Researcher: A lone phenylalanine is the only aromatic residue in this alanine-rich site, on a DUF721 domain-containing protein from Sphaerotilaceae.

The target is: MPAPTPIADALRGHNALNRLGQGLQDARRRFEAIAPALPAALAAQLQPGQVDDDGWTLMAANSAVAAKLRQLLPRLEERLHKADLHPARIRVRLLQR

The starting antibody Fv is: VH: DVQLQESGPGLVKPSQSLSLTCTVTGYSITNINNFNWIRQFPGNKLEWMGYINQIGVTRYNPSLKSRISITRDTSKNQFFLQLNSVTTEDTATYYCAIDPENTFYWGQGTLVTVSA VL: DIVLTQSPTIMSVSPGEKVTLTCSASSSVNSDYLYWYQQKPGSSPKVWIYSASKLASGVPARFSGSGSGTSYSLTISSMEAEDAASYFCLQQYQIPLTFGGGTKLELK

Here is the predicted structure of the unmutated complex.
Amino acid sequence: MPAPTPIADALRGHNALNRLGQGLQDARRRFEAIAPALPAALAAQLQPGQVDDDGWTLMAANSAVAAKLRQLLPRLEERLHKADLHPARIRVRLLQR
Amino acid sequence: DVQLQESGPGLVKPSQSLSLTCTVTGYSITNINNFNWIRQFPGNKLEWMGYINQIGVTRYNPSLKSRISITRDTSKNQFFLQLNSVTTEDTATYYCAIDPENTFYWGQGTLVTVSA
Amino acid sequence: DIVLTQSPTIMSVSPGEKVTLTCSASSSVNSDYLYWYQQKPGSSPKVWIYSASKLASGVPARFSGSGSGTSYSLTISSMEAEDAASYFCLQQYQIPLTFGGGTKLELK
């Protein structure tokens, strides 16, 4: 079994760190785009999650927050679309403690 | 228990910058919340200044325009206020505040006097 | 900006009397995001009522809150000495967050 070269290991580690940093920046950009359409207190109970090829995950602190968030999704997804942040789909999940 | 403590210089000269630290214990600033700065003027009027949230997103009171900056250091569990170009009208008691699970926690407040 | 106006600015009330404090908003606020704070001299503000009508932990049952849209109130069914404080409303609906000017409640 051939061992990976040190350069290949270094490149894989660098790519993983780069993807993590880009994921945080993506979440920040998306949250900033939707924040004006959220009541301020509601925004305080949301945890932005990762973006993948199918959309963006927003985690709600509890089921009541999730229900309020789901009512706003069309407006939030429109804001992402207008900000050229694709995919503009939002998935709502409950925050795991 | 969750506790917040403001710290920083109590006296600042006009045209300089006001810098304050909020040290949070019992709650991680990477956990879901908005981490706010609020000030109370002589005469008791309260003004929300802005917040930084758990992923570093900031929102500011437009009345403070580009004078305000809120930043954080997650390794120290601290968040910071910087207010530039202060005048005597910035004399106030400055509070940091968070709202985990509808239980609001405010620091004790720190008086900052802006005087020549 | 949503301007919150509280009246009266100062109110003196005898023990046992009913107290009603008002908070008027310049534009509609969703009541879920309307709060009341109590502040005693030398202390930081403490949340007293949230979502317009829900009492914060430890708040005596003699307190209640009501209202919607642009008109909100805080009521004390029977004034007690410990209730003497300043009361502020706050909206967390629209940025910037705004407080009312406060009502100082004094014991007569």
């Amino acid at each position: 079994m051939p061992a990976p070269t040190p350069i290949a290991d270094a490149l894989r580690g660098h790519n993983a760190l780069n993807r993590l940093g880009q994921g945080l920046q993506d979440a920040r950009r998306r949250f900033e785009a939707i924040a004006p359409a959220l009541p301020a207190a509601l925004a305080a109970q949301l945890q932005p999650g990762q973006v993948d090829d199918d959309g963006w995950t927003l985690m709600a602190a509890n089921s009541a927050v999730a229900a309020k968030l789901r009512q706003l999704l069309p407006r939030l997804e429109e804001r992402l679309h207008k900000a050229d942040l694709h995919p503009a789909r939002i998935r709502v999940r409950l925050l795991q403690r | 228990d969750v506790q917040l403590q403001e710290s920083g210089p109590g006296l600042v000269k006009p045209s300089q910058s006001l810098s304050l630290t909020c040290t949070v214990t019992g709650y991680s600033i990477t956990n879901i919340n908005n981490f706010n700065w609020i000030r109370q003027f002589p005469g008791n009027k309260l003004e929300w200044m802005g917040y930084i949230n758990q992923i570093g997103v900031t929102r500011y009171n437009p009345s403070l325009k580009s004078r305000i900056s809120i930043t954080r250091d997650t390794s120290k569990n601290q968040f910071f206020l910087q207010l530039n170009s202060v005048t005597t009208e910035d004399t106030a008691t400055y509070y940091c505040a968070i709202d985990p699970e509808n239980t609001f926690y405010w620091g004790q407040g720190t008086l900052v006097t802006v005087s020549a | 900006d949503i301007v919150l106006t509280q009246s009266p600015t100062i109110m003196s009330v005898s023990p046992g009397e009913k107290v009603t404090l008002t908070c008027s908003a310049s534009s509609s606020v969703n009541s879920d995001y309307l709060y009341w704070y109590q502040q005693k001299p030398g202390s930081s503000p403490k949340v007293w009522i949230y979502s317009a009508s829900k009492l914060a932990s430890g708040v005596p049952a003699r307190f209640s809150g009501s209202g919607s849209g642009t008109s909100y109130s805080l009521t004390i069914s029977s004034m007690e000495a410990e209730d003497a404080a300043s009361y502020f409303c706050l909206q967390q609906y629209q940025i910037p967050l705004t407080f009312g000017g406060g009502t100082k409640l004094e014991l007569k």

How are its variants judged?

Modeller: Structures and outcomes alike are computed, with each effect read from a predicted interface rather than measured. Numbering is sequential along each chain. H: and L: mark the heavy and light chains, and unprefixed residues are the target's. Each variant is compared with the baseline, the best design so far.

Researcher: What about glycine in place of H:Asn33, which grazes Ala44, and leucine in place of H:Asn34, which packs against it?

Modeller: The pair ranks better and becomes the baseline. H:Leu34 covers Ala40, Ala43 and Ala44, and their methyl groups probably suit a nonpolar partner, though glycine may contribute too.

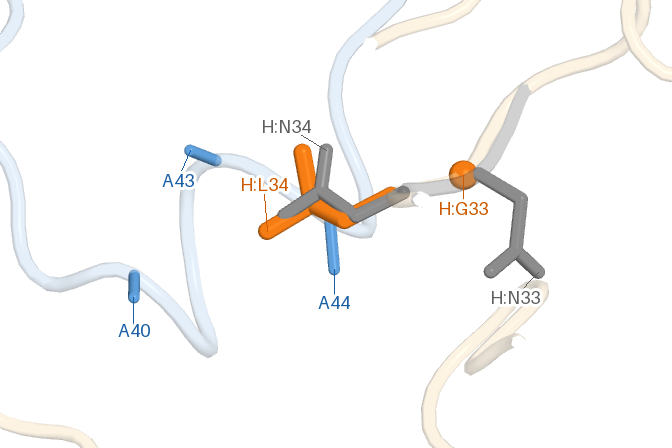
H:Leu34 and H:Gly33 near Ala40, Ala43 and Ala44, with old side chains gray, new ones orange and target residues blue. Dashes in these pictures mark polar contacts in a single prediction; the text follows the consensus of the predictions, so the two can differ.

Researcher: And methionine in place of H:Leu34, tyrosine in place of H:Asn53, and glycine in place of H:Arg59? H:Asn53 brushes Phe31, while H:Arg59 hydrogen-bonds to Ala35's backbone.

Modeller: These are predicted to diminish binding. Tyrosine packs against Phe31 and Ala43, but methionine misses Ala43 and glycine abandons Ala35. The losses may outweigh the gain.

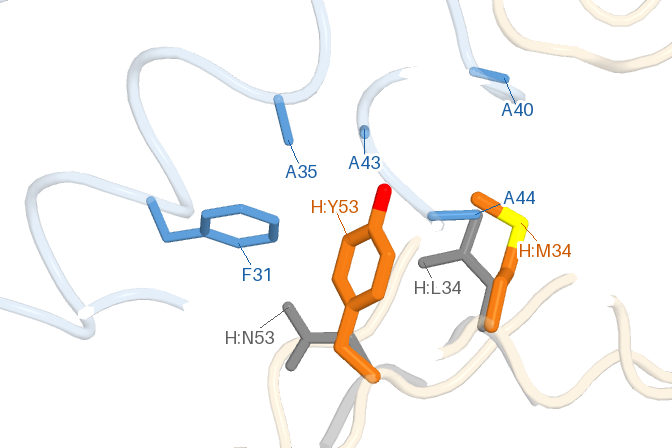
H:Met34 and H:Tyr53 with Phe31, Ala35, Ala40, Ala43 and Ala44.

Researcher: In CDR-L1, L:Asn30 has no steady contact. What does aspartate do there?

Modeller: It is predicted to boost binding and is kept. It forms a salt bridge with Lys68, already a partner of L:Asp32. That pairing probably explains the gain, even as H:Leu34 slips off Ala40 and Ala43.

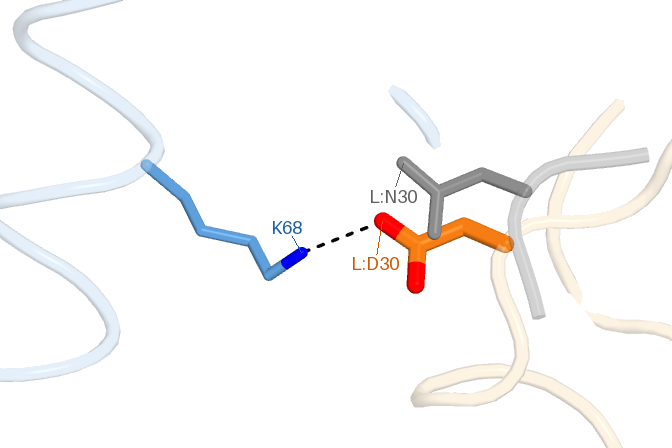
L:Asp30 with Lys68.

Researcher: H:Ile32 rests on Gln45, Leu46 and Leu95, and H:Tyr51 skims Ala43. What of proline in place of H:Ile32 and asparagine in place of H:Tyr51?

Modeller: That variant ranks far worse. Proline only grazes the target and asparagine loses touch. Lost packing at H:32 is a plausible cause, though neither mutation is isolated.

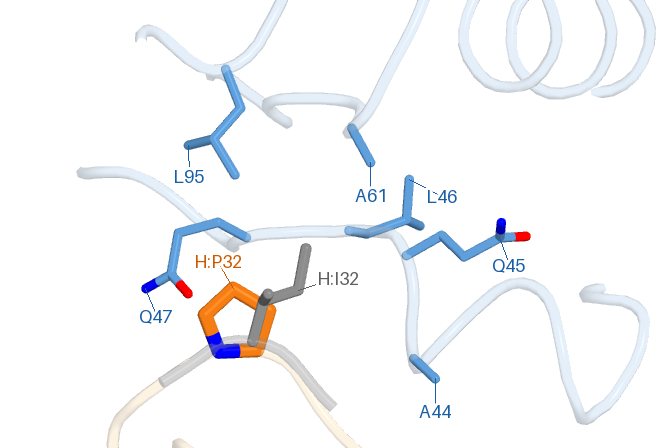
H:Pro32 with Ala44 through Gln47, Ala61 and Leu95.

Researcher: Then leucine in place of that same H:Ile32, with proline in place of H:Leu34, which sits on Ala44?

Modeller: Predicted binding is greatly diminished. No reliable pose emerges, so contacts cannot explain it. Proline may distort CDR-H1 by restricting its backbone.

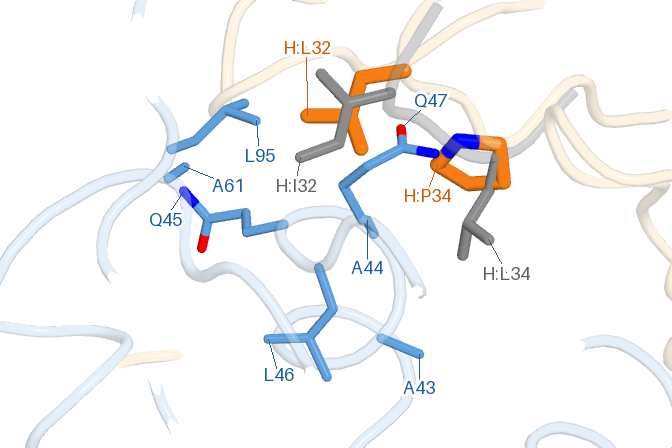
H:Leu32 and H:Pro34 laid onto the earlier pose, with Ala43 through Gln47, Ala61 and Leu95.

Researcher: How about glycine in place of H:Glu101, which forms a salt bridge with Arg97 from CDR-H3?

Modeller: The ranking is about level, so the baseline stays. Glycine merely brushes Ala44 and Gln45, suggesting that the salt bridge adds little.

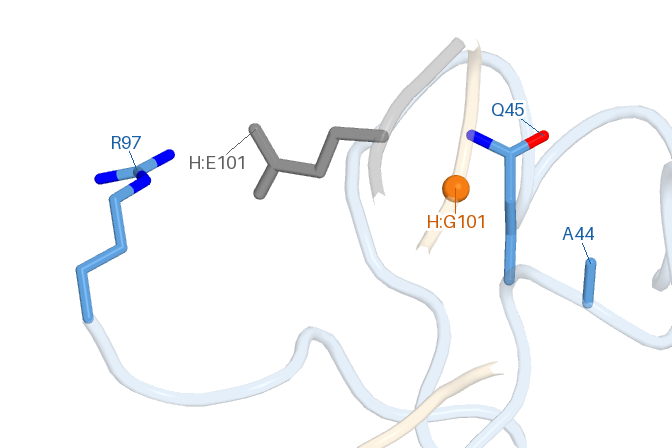
H:Gly101 with Ala44, Gln45 and Arg97.

Researcher: And valine in place of H:Tyr51, beside Ala43, plus lysine in place of H:Val57, which lies against Arg28, Phe31 and Glu32?

Modeller: This ranks far worse, with no dependable pose. Lysine's charge might sit badly near Arg28 and Phe31, or the tyrosine might support the binder's own structure.

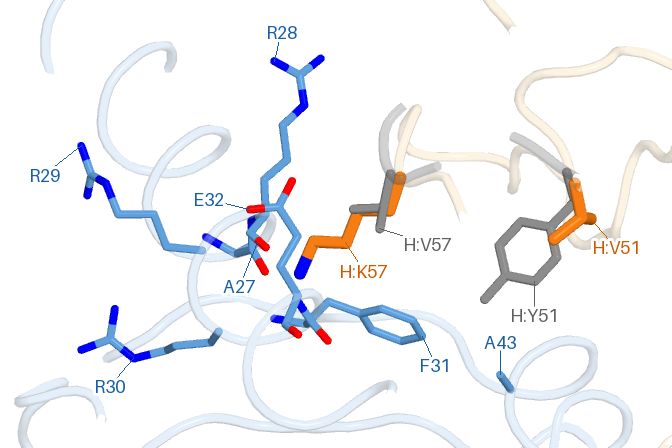
H:Lys57 and H:Val51 laid onto the earlier pose, with Ala27 through Glu32 and Ala43.

Researcher: What follows from tyrosine in place of H:Leu34, on Ala44, and phenylalanine in place of L:Tyr93, on Pro39?

Modeller: Together they are predicted to diminish binding sharply. Both rings make contact, but CDR-H2 loses its hold on Ala27, Phe31 and Ala35's backbone. A bulkier H:34 may shift that neighboring loop.

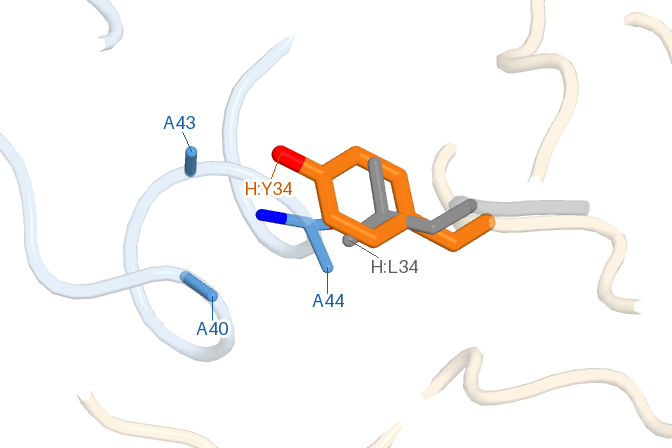
H:Tyr34 with Ala40, Ala43 and Ala44.

Researcher: Consider histidine in place of H:Asn102, glutamine in place of L:Asp30, and valine in place of L:Gln92. The old residues respectively graze Gln45, pair with Lys68, and make backbone hydrogen bonds with Ala40 and Ala41.

Modeller: The trio ranks worse. Histidine and valine keep their predecessors' contacts, while neutral glutamine lets go of Lys68, making the missing salt bridge the likeliest cause.

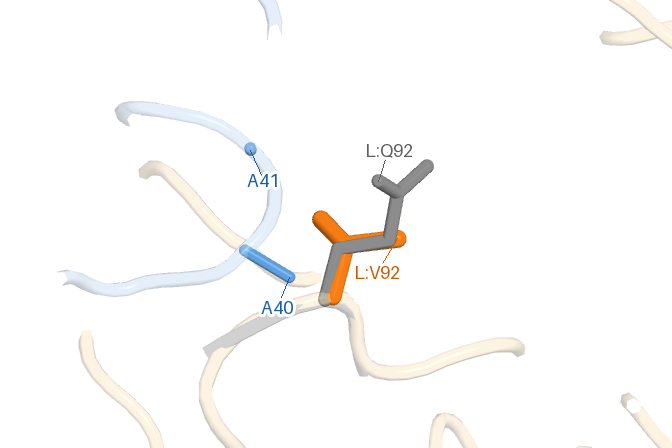
L:Val92 with Ala40 and Ala41.

Researcher: And lysine in place of that L:Gln92, with valine in place of L:Leu97, which lightly touches Ala40?

Modeller: Predicted binding is essentially unchanged, and neither is kept. Valine still skims Ala40, and lysine retains both hydrogen bonds, presumably because they use the backbone.

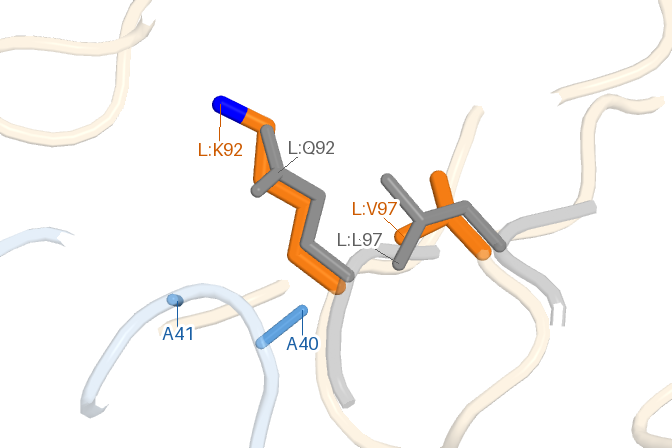
L:Lys92 and L:Val97 with Ala40 and Ala41.

Researcher: What does tyrosine in place of H:Leu34, against Ala44, do alone?

Modeller: It ranks far worse and yields no trustworthy pose. This mutation therefore suffices for a large drop, perhaps because the ring is too big to fit against the alanine helix.

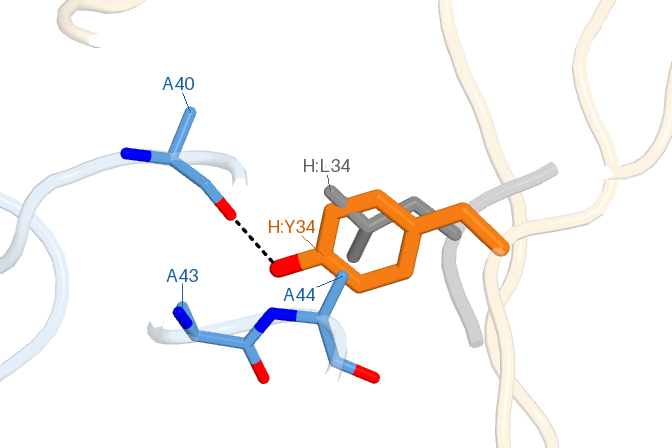
H:Tyr34 alone, with Ala40, Ala43 and Ala44.

Researcher: In CDR-L3, L:Tyr93 packs against Pro39 and L:Ile95 grazes Ala40. How do aspartate in place of L:Tyr93 and tyrosine in place of L:Ile95 fare?

Modeller: They are predicted to boost binding, and both join the baseline. Aspartate makes little contact, but L:Tyr95, L:Leu97 and H:Leu34 all settle against Ala40, while H:Arg59 trades its Ala35 hydrogen bond for packing on Pro36. Better burial of Ala40 may be the reason.

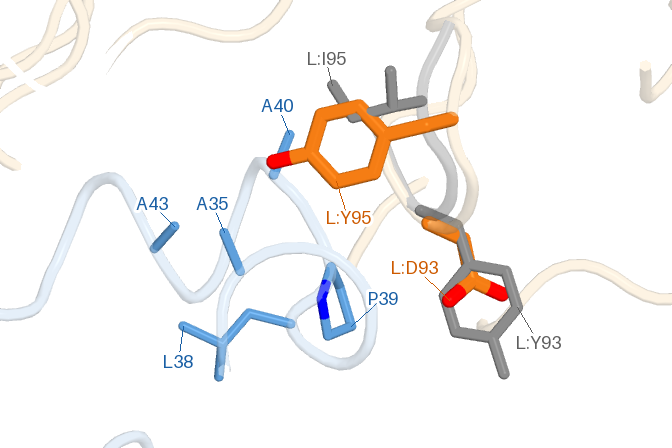
L:Tyr95 and L:Asp93 with Ala35, Leu38, Pro39, Ala40 and Ala43.

Researcher: What about glycine in place of H:Glu101, now without a steady contact, and aspartate in place of L:Gln92, on Ala40 and Ala41?

Modeller: The variant ranks far worse, and its pose is uncertain. Glycine was neutral earlier, so suspicion falls on aspartate, whose short side chain may force a charge against the alanines.

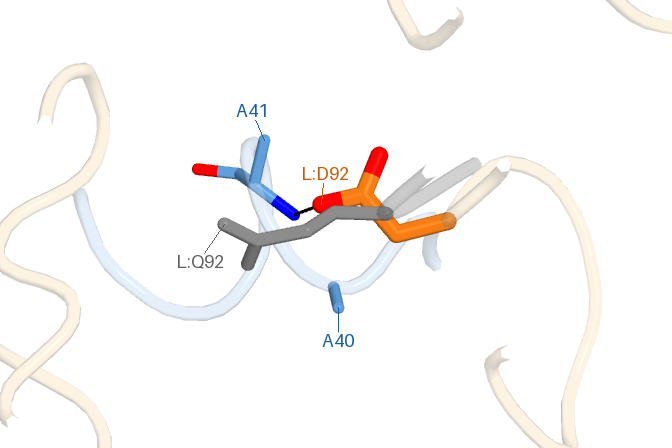
L:Asp92 with Ala40 and Ala41.

Researcher: And glycine in place of H:Glu101 again, with leucine in place of H:Arg59, on Pro36, and glutamine in place of H:Asp99, which brushes Ala44?

Modeller: This ranks better, and all three are carried forward. Leucine covers Ala35 and Pro36, glutamine packs against Ala44, and L:Tyr95 moves from Ala40 to Pro36. Removing charges beside nonpolar residues probably helps, though the credit cannot be divided.

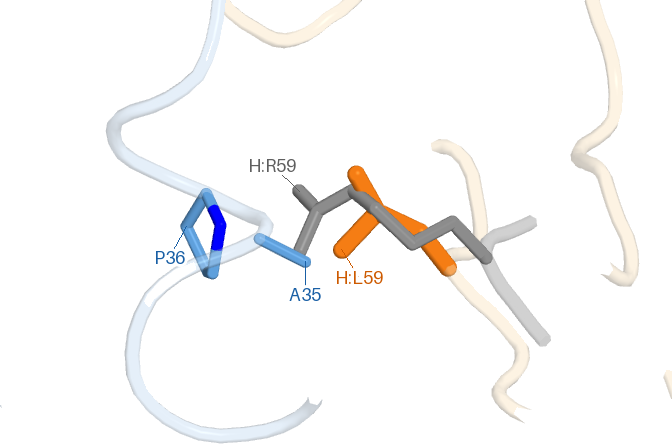
H:Leu59 with Ala35 and Pro36.

Researcher: H:Gly33 skims Ala44, while H:Ile55 packs against Ala27, Arg28 and Pro48, its backbone hydrogen-bonding to Arg28. What of tryptophan in place of H:Gly33 and alanine in place of H:Ile55?

Modeller: They are predicted to diminish binding greatly. Tryptophan gains no contact, and alanine keeps only Pro48. Losing Ala27 and Arg28 likely matters, though tryptophan could also strain its loop.

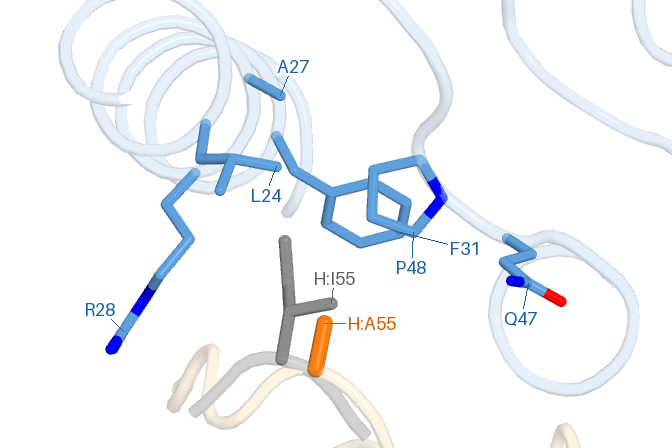
H:Ala55 with Leu24, Ala27, Arg28, Phe31, Gln47 and Pro48.

Researcher: And valine in place of H:Ile32, isoleucine in place of H:Val57, and leucine in place of L:Tyr95? The first touches Gln45 and Leu46, the second Arg28, Phe31 and Glu32, and the third Pro36.

Modeller: The combination ranks worse. Each position keeps its partners, valine adds Gln47, and H:Ile55 loses Ala27. These small shifts offer no clear explanation.

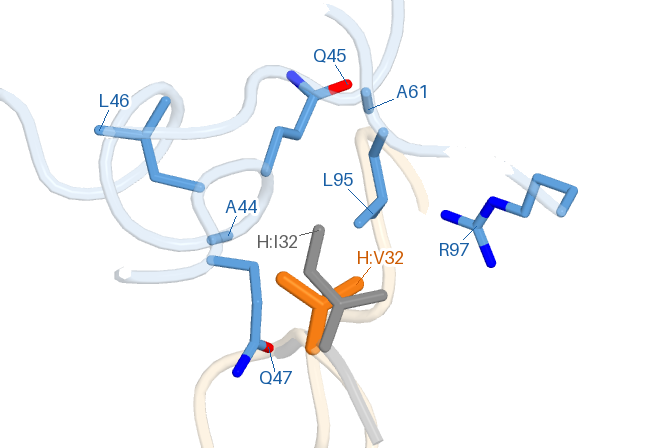
H:Val32 with Ala44 through Gln47, Ala61, Leu95 and Arg97.

Researcher: Which design comes out best overall?

Modeller: The one carrying H:Gly33, H:Leu34, H:Leu59, H:Gln99, H:Gly101, L:Asp30, L:Asp93 and L:Tyr95. It ranks far better than the start, with a confidently predicted interface.

Its sequence is: VH: DVQLQESGPGLVKPSQSLSLTCTVTGYSITNIGLFNWIRQFPGNKLEWMGYINQIGVTLYNPSLKSRISITRDTSKNQFFLQLNSVTTEDTATYYCAIQPGNTFYWGQGTLVTVSA VL: DIVLTQSPTIMSVSPGEKVTLTCSASSSVDSDYLYWYQQKPGSSPKVWIYSASKLASGVPARFSGSGSGTSYSLTISSMEAEDAASYFCLQQDQYPLTFGGGTKLELK

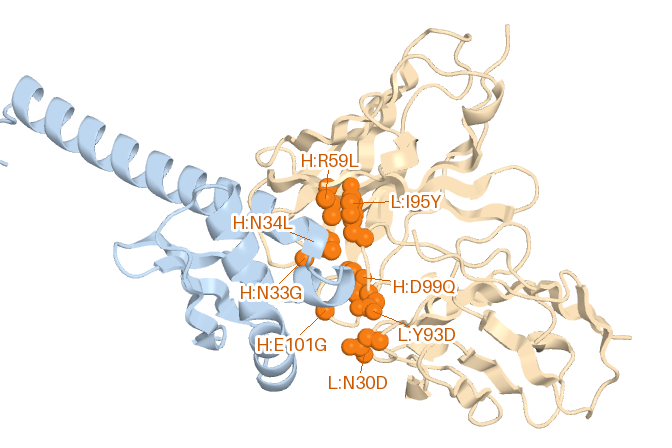
The whole final complex, target pale blue and binder pale orange, with side chains that differ from the start as orange spheres.

Researcher: So what does this target want from a binder?

Modeller: The predictions favor nonpolar cover for its alanines and prolines: leucine at H:34 over Ala40, Ala43 and Ala44, leucine at H:59 over Ala35 and Pro36, and tyrosine at L:95 beside Pro36, although these all arrived alongside other mutations. They also favor keeping the branched H:Ile32 on Gln45 and Leu46, H:Ile55 on Ala27, Arg28 and Pro48, and H:Val57 on Phe31.

Polar contacts complete the modelled interface. Aspartates at L:30 and L:32 pair with Lys68, H:Gln54 hydrogen-bonds to Gln47 and Leu46's backbone, and the backbone of L:92 bonds to Ala40. The Arg97 salt bridge appears dispensable.

The clearest thing to avoid is tyrosine at H:34. Combined mutations also argue, less firmly, against proline in CDR-H1, a trimmed H:55, lysine at H:57 and aspartate at L:92.